# Design review of a nanobody against Papaver dynein light chain

The target was a dynein light chain from Papaver.

Target sequence: MDKTATDTTTAAKATKIKRTSSSEVMKLATLAVELNITVRSSNMHVTMQEKAFIFTRKLLTVNKSNTKNTKPTPTQIALAIKKEFDASYGPAWHCIVGKSFGSFVTHSPGGFLYFSIDNLYLLLFKTEVQPVIQ

Starting nanobody, numbered sequentially along the chain: QVQLVETGGGLVQPGGSLRLSCTASGFTVDDYVMTWYRQAPGKQRELVAVIWPESDSKNYTDSVRGRFTISRDNTKNMVYLQMNSLKPEDTAVYYCNVLGRDSWGQGTQVTVSS

Co-folded model of the target and the binder:
């Protein structure tokens, strides 16, 4: 049995954490190429970036057999991603989707990803917000 | 705990109809992209229908368009798949899921045979 890749680790994974391995970074880069994704800027753990990439591609291919007026809108994509990230990682996530936009945001540490997929740009970030008293 | 339970499958003749139900617990179906997939023996699971959160927007794979309708009942927290004009090639196990999730229920068997 080859101890190198698996044993180090998988058995001990509950106690080893947070650090991103070189193998995980390479896997993420390979995945991005396969999904036609370019990361423009990131402050986000590799596993969260992977989720964003895979989920976004799934949203875009929901209608793989083409019919008219069946492409998801940027707003539908943004809502779905925001909801998925709130559920997976806790609130408050925000998502902006479009073909062209300027932005400048303040975000929580580890909660920022700006990437493109096909010709679409996505800004995904987390804040520590509280409700406004009205 | 998040759970999805599919029901309503059965044996039906070609041209017949069935209505599948997906009962969700632990989350609100209107907050997510809800899906029906199907898997025939020896084939990969394929997406059949999608309903988008907070709207009545829906998408279908071409082979079922015009015959199948996905819907949502937010008061019962359920998703449905109405299947009309059934064909032998619709024979499969049908699964309900949230888009992007890899956890699958038992599914419900639909068999279209004379």
């Amino acid at each position: 049995m080859d101890k190198t890749a698996t044993d180090t680790t998988t058995a001990a994974k509950a106690t080893k954490i947070k650090r991103t391995s070189s193998s995980e970074v390479m896997k993420l880069a390979t995945l991005a190429v396969e999904l036609n994704i370019t990361v423009r800027s990131s402050n986000m753990h590799v596993t969260m970036q992977e989720k964003a990439f895979i989920f976004t591609r799934k949203l875009l291919t929901v209608n793989k057999s083409n019919t008219k007026n069946t492409k998801p809108t940027p707003t539908q994509i943004a809502l779905a991603i925001k909801k998925e990230f709130d559920a997976s990682y806790g609130p408050a996530w925000h998502c902006i989707v479009g073909k062209s936009f300027g932005s400048f945001v303040t975000h929580s540490p580890g909660g920022f990803l700006y990437f493109s997929i096909d010709n679409l740009y996505l800004l995904l970030f987390k804040t520590e917000v509280q409700p406004v008293i009205q | 705990q998040v759970q999805l339970v599919e029901t309503g499958g059965g044996l039906v003749q070609p041209g017949g109809s069935l209505r599948l139900s997906c009962t969700a617990s632990g989350f609100t179906v209107d907050d997510y992209v809800m899906t029906w997939y199907r898997q025939a023996p020896g084939k990969q699971r394929e997406l059949v229908a999608v309903i988008w959160p907070e709207s009545d927007s829906k998408n279908y794979t071409d082979s079922v368009r015009g015959r199948f309708t996905i819907s949502r009942d937010n008061t019962k927290n359920m998703v449905y798949l109405q299947m009309n004009s059934l064909k032998p090639e619709d024979t499969a196990v049908y699964y309900c899921n949230v888009l992007g999730r890899d956890s699958w229920g038992q599914g419900t068997q639909v068999t279209v045979s004379s």

Every structure and binding effect described here was a computational prediction, and none was measured.

Trial 1. I'd call the replacement of the binder's valine 33 to isoleucine, in CDR1, a loss for predicted binding. Val33 had only grazed the target's Leu59 and Ala80, and with isoleucine the complex could not be modelled with confidence. There may have been no room for an extra carbon, but the contacts did not establish that. The starting design remained the current lead.

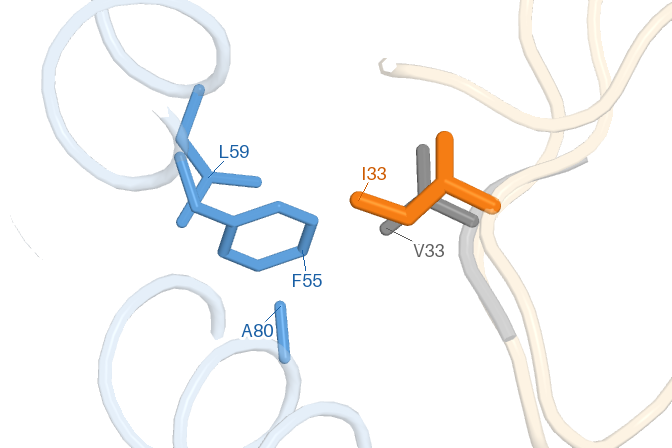
Valine 33 to isoleucine beside the target's Phe55, Leu59 and Ala80, with the old side chain gray, the new one orange and target residues blue. Each close-up shows one of several predicted models, with close polar atoms joined by dashes; only those that persist from model to model count as bonds in the text.

Trial 2. The binder carrying serine 57 to leucine, in CDR2, outperformed the current lead in predicted binding. Ser57 had made a hydrogen bond to the target's Gln76, whereas Leu57 lay against Thr70 and Pro72 in a target loop. Covering the proline ring and the threonine with a nonpolar side chain was probably worth more than a hydrogen bond that water could also supply. This variant became the current lead.

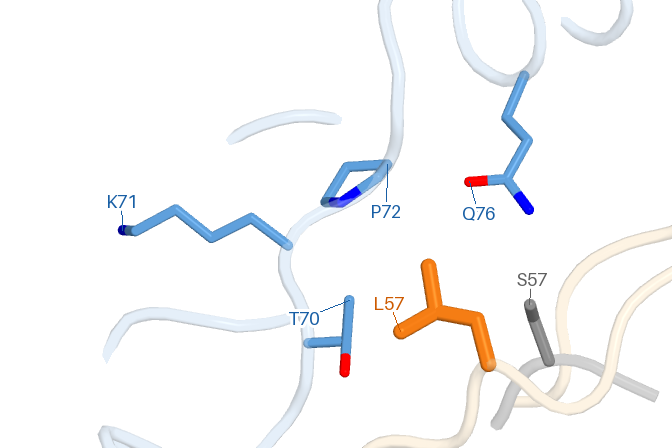
Serine 57 to leucine with the target's Thr70, Lys71, Pro72 and Gln76.

Trial 3. Judged against the current lead, tryptophan 52 to threonine in CDR2 together with arginine 101 to asparagine in CDR3 sharply diminished predicted binding. Trp52 had spanned the target's Leu59, Pro72 and Gln76, and Arg101 had formed a salt bridge with its Glu84. The variant had no dependable docked structure. Removing a broad ring and a complementary charge could each have been costly, and their shares could not be separated.

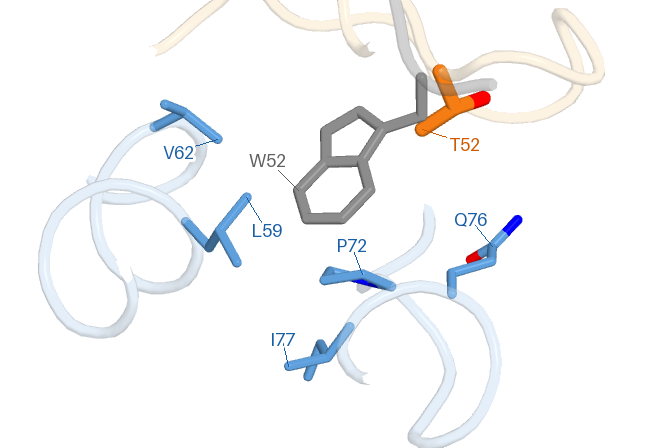
Tryptophan 52 to threonine, overlaid on the earlier design's pose, with the target's Leu59, Val62, Pro72, Gln76 and Ile77.

Trial 4. According to the prediction, the variant with leucine 99 to tyrosine, in CDR3, bound far worse than the current lead. Leu99 had rested on the target's Leu59, on the face of a helix, and the tyrosine variant could not be placed reliably. A longer, rigid ring tipped with a hydroxyl probably fitted poorly where a compact hydrocarbon had sat. Leucine stayed.

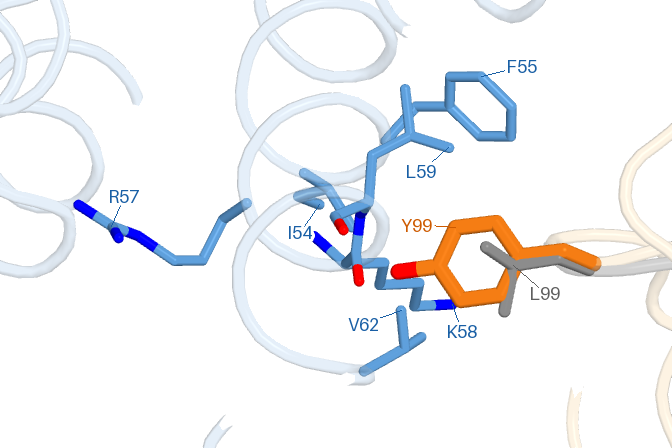
Leucine 99 to tyrosine, overlaid on the earlier design's pose, with the target's Ile54, Phe55, Arg57, Lys58, Leu59 and Val62.

Trial 5. The variant with leucine 57 to glutamine was one to drop, as it was predicted to bind worse. Gln57 still touched the target's Thr70 and added hydrogen bonds to that residue's backbone and to Gln76, but it gave up leucine's contact with Pro72. As with serine, polar bonding apparently did not make up for nonpolar cover over the proline.

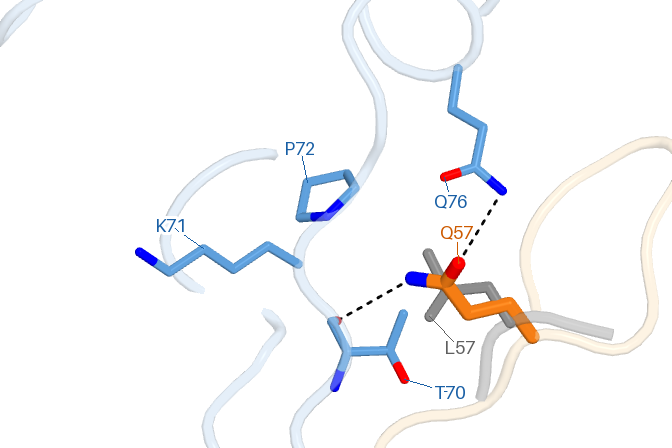
Leucine 57 to glutamine with the target's Thr70, Lys71, Pro72 and Gln76.

Trial 6. For leucine 99 to asparagine, the computed result was a large loss of binding relative to the current lead. Where leucine had met the target's Leu59, asparagine left no trustworthy binding arrangement. The two side chains are similar in size and branching, so polarity was the likelier problem: an amide is costly to bury against a hydrocarbon surface.

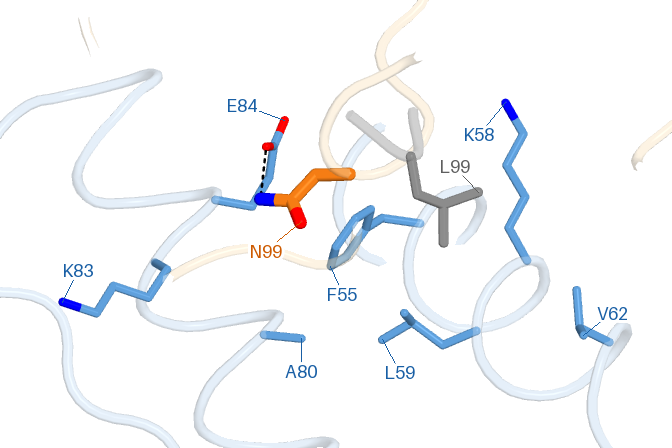
Leucine 99 to asparagine with the target's Phe55, Lys58, Leu59, Val62, Ala80, Lys83 and Glu84.

Trial 7. I'd call serine 55 to tyrosine in CDR2, paired with arginine 101 to threonine, a heavy loss for predicted binding. In the current lead, Ser55 had hydrogen-bonded to the target's Gln76 and Arg101 had paired with its Glu84. The variant's placement was too uncertain to yield contacts. Threonine could not supply the charge and tyrosine may have crowded the serine's site, but neither was tested alone.

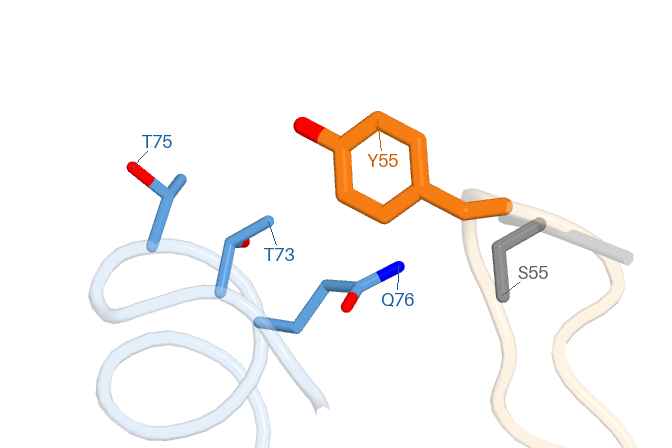
Serine 55 to tyrosine, overlaid on the earlier design's pose, with the target's Thr73, Thr75 and Gln76.

Trial 8. The binder carrying lysine 58 to arginine in CDR2 and leucine 99 to glycine fell far short of the current lead in predicted binding. The binder's Lys58 had made no consistent contact, while glycine removed the whole side chain that had met the target's Leu59. No convincing complex emerged. The earlier results at position 99 made glycine the stronger suspect, although a contribution from arginine could not be excluded.

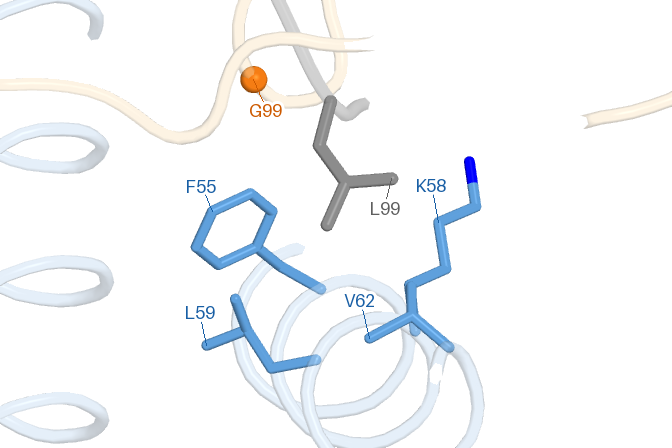
Leucine 99 to glycine, overlaid on the earlier design's pose, with the target's Phe55, Lys58, Leu59 and Val62.

Trial 9. Judged against the current lead, aspartate 30 to asparagine in CDR1 with glycine 100 to alanine in CDR3 improved predicted binding. Position 30 had no lasting target contact before or after. Gly100 had only brushed the target's Lys58, whereas Ala100 set its methyl group against the target's Phe55. That added nonpolar contact, and perhaps a less flexible loop, offered a plausible explanation, though removing the charge at position 30 could also have mattered. Both replacements were carried forward.

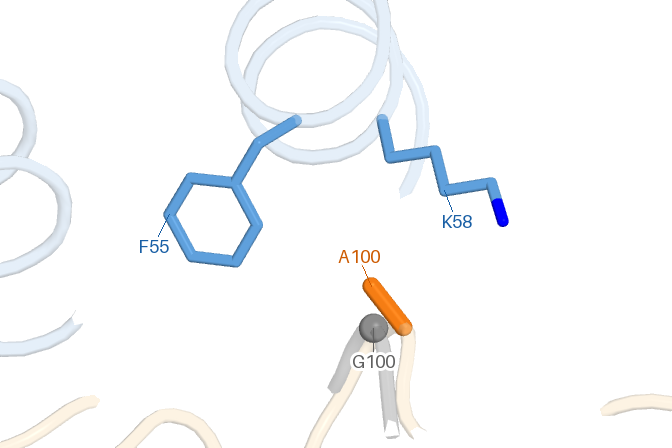
Glycine 100 to alanine with the target's Phe55 and Lys58.

Trial 10. According to the prediction, the variant with leucine 99 to phenylalanine bound worse than the current lead. Leu99 had by now been touching the target's Lys58, Leu59 and Val62. Phe99 kept all three and reached Phe55, but the binder's Val50 lost its contact with the target's Val62. The larger ring may have disturbed the neighboring fit. Its penalty was smaller than those seen with tyrosine or asparagine, suggesting that this position needed nonpolar character and preferred leucine's shape.

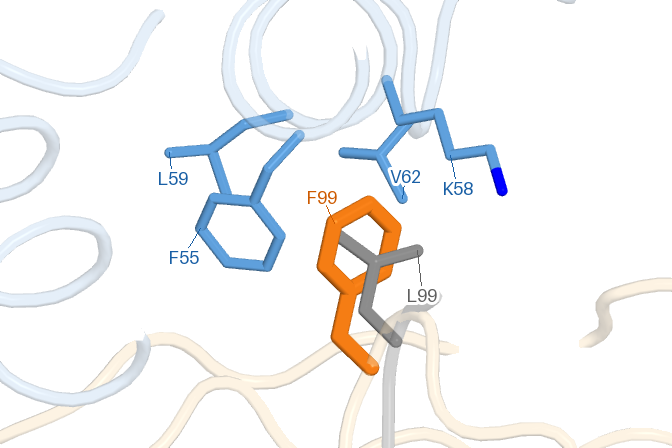
Leucine 99 to phenylalanine with the target's Phe55, Lys58, Leu59 and Val62.

Trial 11. The variant with tyrosine 32 to phenylalanine in CDR1 and glutamate 54 to glycine in CDR2 was a keeper, predicted to bind better. Tyr32 had touched the target's Lys83 and Ala87, and Phe32 retained only Ala87. Glu54 had lain against the target's Leu79, while Gly54 made no regular contact. These lost contacts did not explain the gain. Shedding a hydroxyl and a charge beside nonpolar residues might have helped, but neither replacement was isolated. Both entered the current lead.

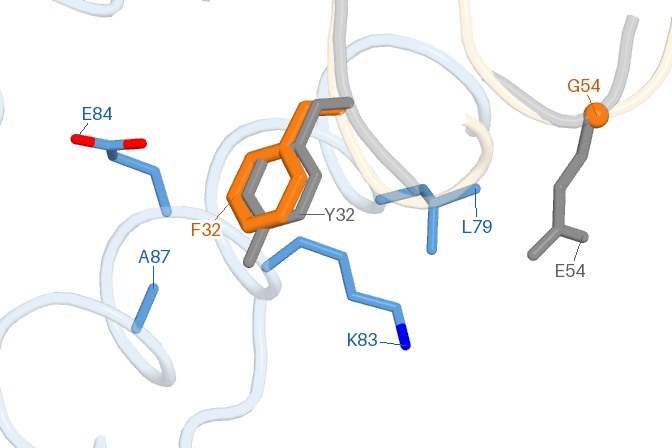
Tyrosine 32 to phenylalanine and glutamate 54 to glycine with the target's Leu79, Lys83, Glu84 and Ala87.

Trial 12. For proline 53 to alanine in CDR2 combined with leucine 99 to asparagine, the computed result was a large loss of binding relative to the current lead. Pro53 had made only glancing contact with the target's Leu79, while Leu99 had covered its Lys58, Leu59 and Val62. The variant could not be docked with confidence. Asn99 alone had caused a large loss in trial 6, so this result said little about Ala53.

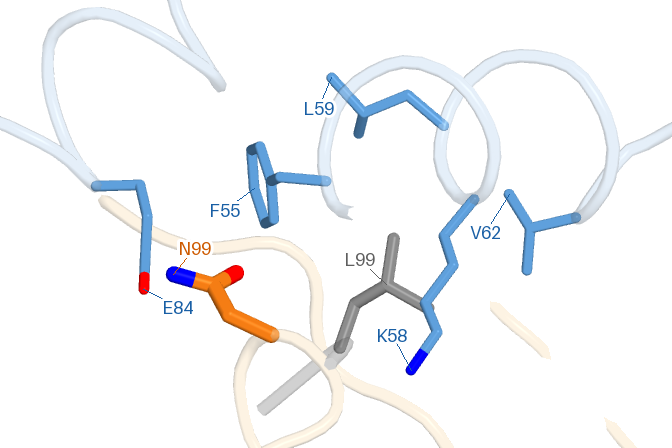
Leucine 99 to asparagine, overlaid on the earlier design's pose, with the target's Phe55, Lys58, Leu59, Val62 and Glu84.

Trial 13. I'd call phenylalanine 32 to aspartate with tryptophan 52 to tyrosine a severe loss for predicted binding. Phe32 had rested on the target's Ala87, whereas Asp32 put a negative charge near its Glu84. Tyr52 preserved tryptophan's hydrogen bond to the target's Asn63 and its contact with Pro72, but lost Leu59, Val62, Gln76 and Ile77. The binder also shifted: among other changes, its Pro53 met the target's Ala80 and Lys83, while its Asp31 stopped packing against Lys83 and its Leu57 left Thr70. Charge repulsion and the smaller ring were both plausible causes.

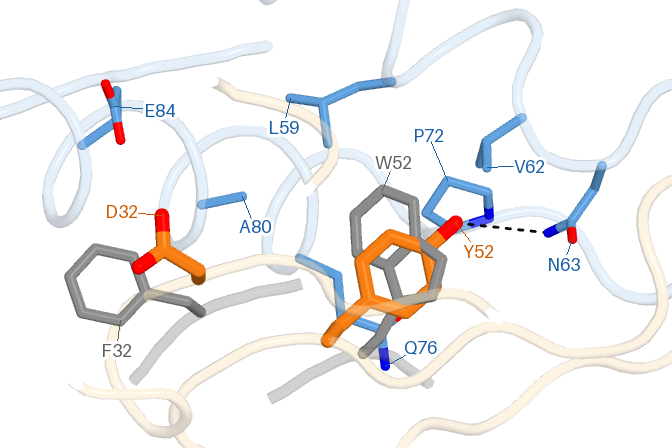
Tryptophan 52 to tyrosine and phenylalanine 32 to aspartate with the target's Leu59, Val62, Asn63, Pro72, Gln76, Ala80 and Glu84.

Trial 14. The binder carrying tryptophan 52 to threonine and arginine 101 to tyrosine badly underperformed the current lead in predicted binding. Trp52 had linked two target helices and the loop between them, and Arg101 had supplied the salt bridge to the target's Glu84. Without them, no reliable complex was modelled. Threonine presumably lacked the reach and tyrosine the charge, but as in trial 3 the blame could not be divided.

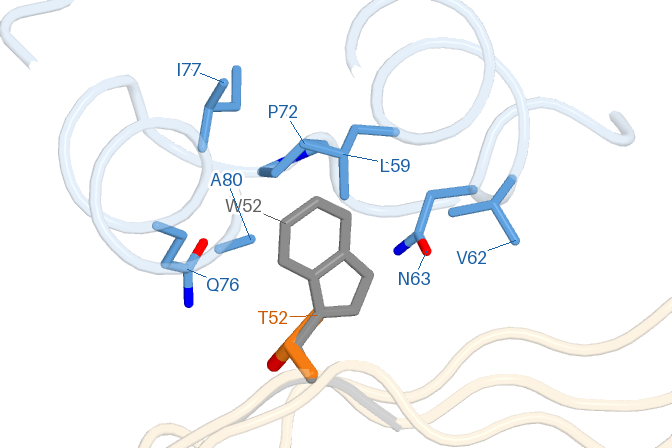
Tryptophan 52 to threonine, overlaid on the earlier design's pose, with the target's Leu59, Val62, Asn63, Pro72, Gln76, Ile77 and Ala80.

Trial 15. Judged against the current lead, leucine 57 to histidine with asparagine 59 to isoleucine, both in CDR2, diminished predicted binding. His57 kept the target's Thr70 and Gln76 and hydrogen-bonded to the Thr70 backbone, but lost Pro72, as glutamine had. Ile59 touched the target's Asn63 and Asn69 but could not make asparagine's hydrogen bond to the Asn63 backbone. Elsewhere, the binder's Pro53 gained contact with the target's Leu79, Trp52 lost its bond to Asn63, and Leu99 lost Val62. Either replacement could have loosened the fit, and neither was kept.

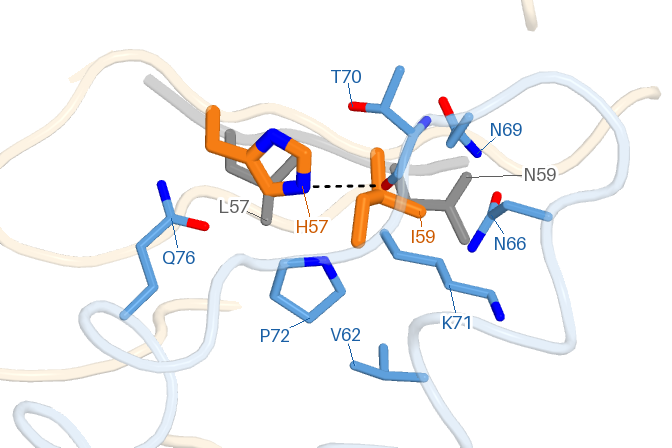
Leucine 57 to histidine and asparagine 59 to isoleucine with the target's Val62, Asn66, Asn69, Thr70, Lys71, Pro72 and Gln76.

The best design overall came from trial 11. It differed from the start at Asn30, Phe32, Gly54, Leu57 and Ala100, and was predicted to bind far better, with a confidently modelled interface.

Final sequence: QVQLVETGGGLVQPGGSLRLSCTASGFTVNDFVMTWYRQAPGKQRELVAVIWPGSDLKNYTDSVRGRFTISRDNTKNMVYLQMNSLKPEDTAVYYCNVLARDSWGQGTQVTVSS

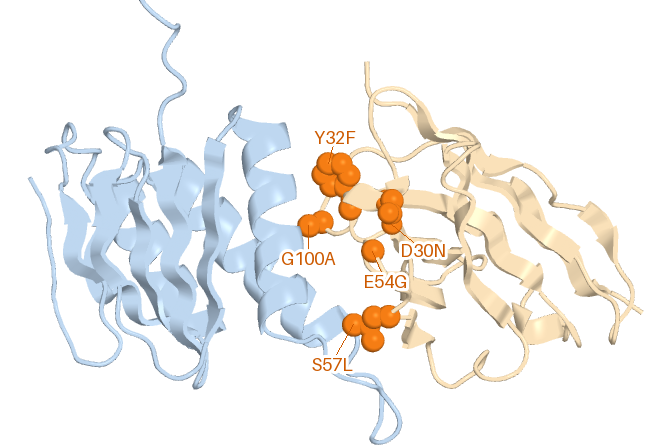
The whole final complex, with the target pale blue, the binder pale orange and the side chains that differ from the start as orange spheres.

The predictions favored a closely fitted nonpolar core on this target. The best single-replacement evidence was for the binder's Leu99, against the target's Lys58, Leu59 and Val62, and its Leu57, over the target's Thr70 and Pro72. The binder's Trp52 supplied a broad ring across the target's Leu59, Val62, Pro72, Gln76 and Ile77, although it was only ever replaced in pairs. Around this core, the binder's Leu47 and Val50 met the target's Val62, its small Ala100 met Phe55 and Lys58, and its Phe32 met Ala87.

At the edges, the favored design had complementary charges and polar groups. The binder's Asp31 paired with the target's Lys83, and its Arg101 with Glu84. Its Asn59, Tyr60 backbone, Asp62 and Arg65 hydrogen-bonded to the target's loop at Asn63, Ser65 and Asn66. Of these binder residues, only Arg101 and Asn59 were replaced, and never alone.

The predictions argued against polar or aromatic residues at binder position 99, polar residues at 57 and isoleucine at 33. With less certainty, they also disfavored glycine at 99, a smaller side chain at 52, loss of the positive charge at 101 and an acidic residue at 32 near the target's Glu84.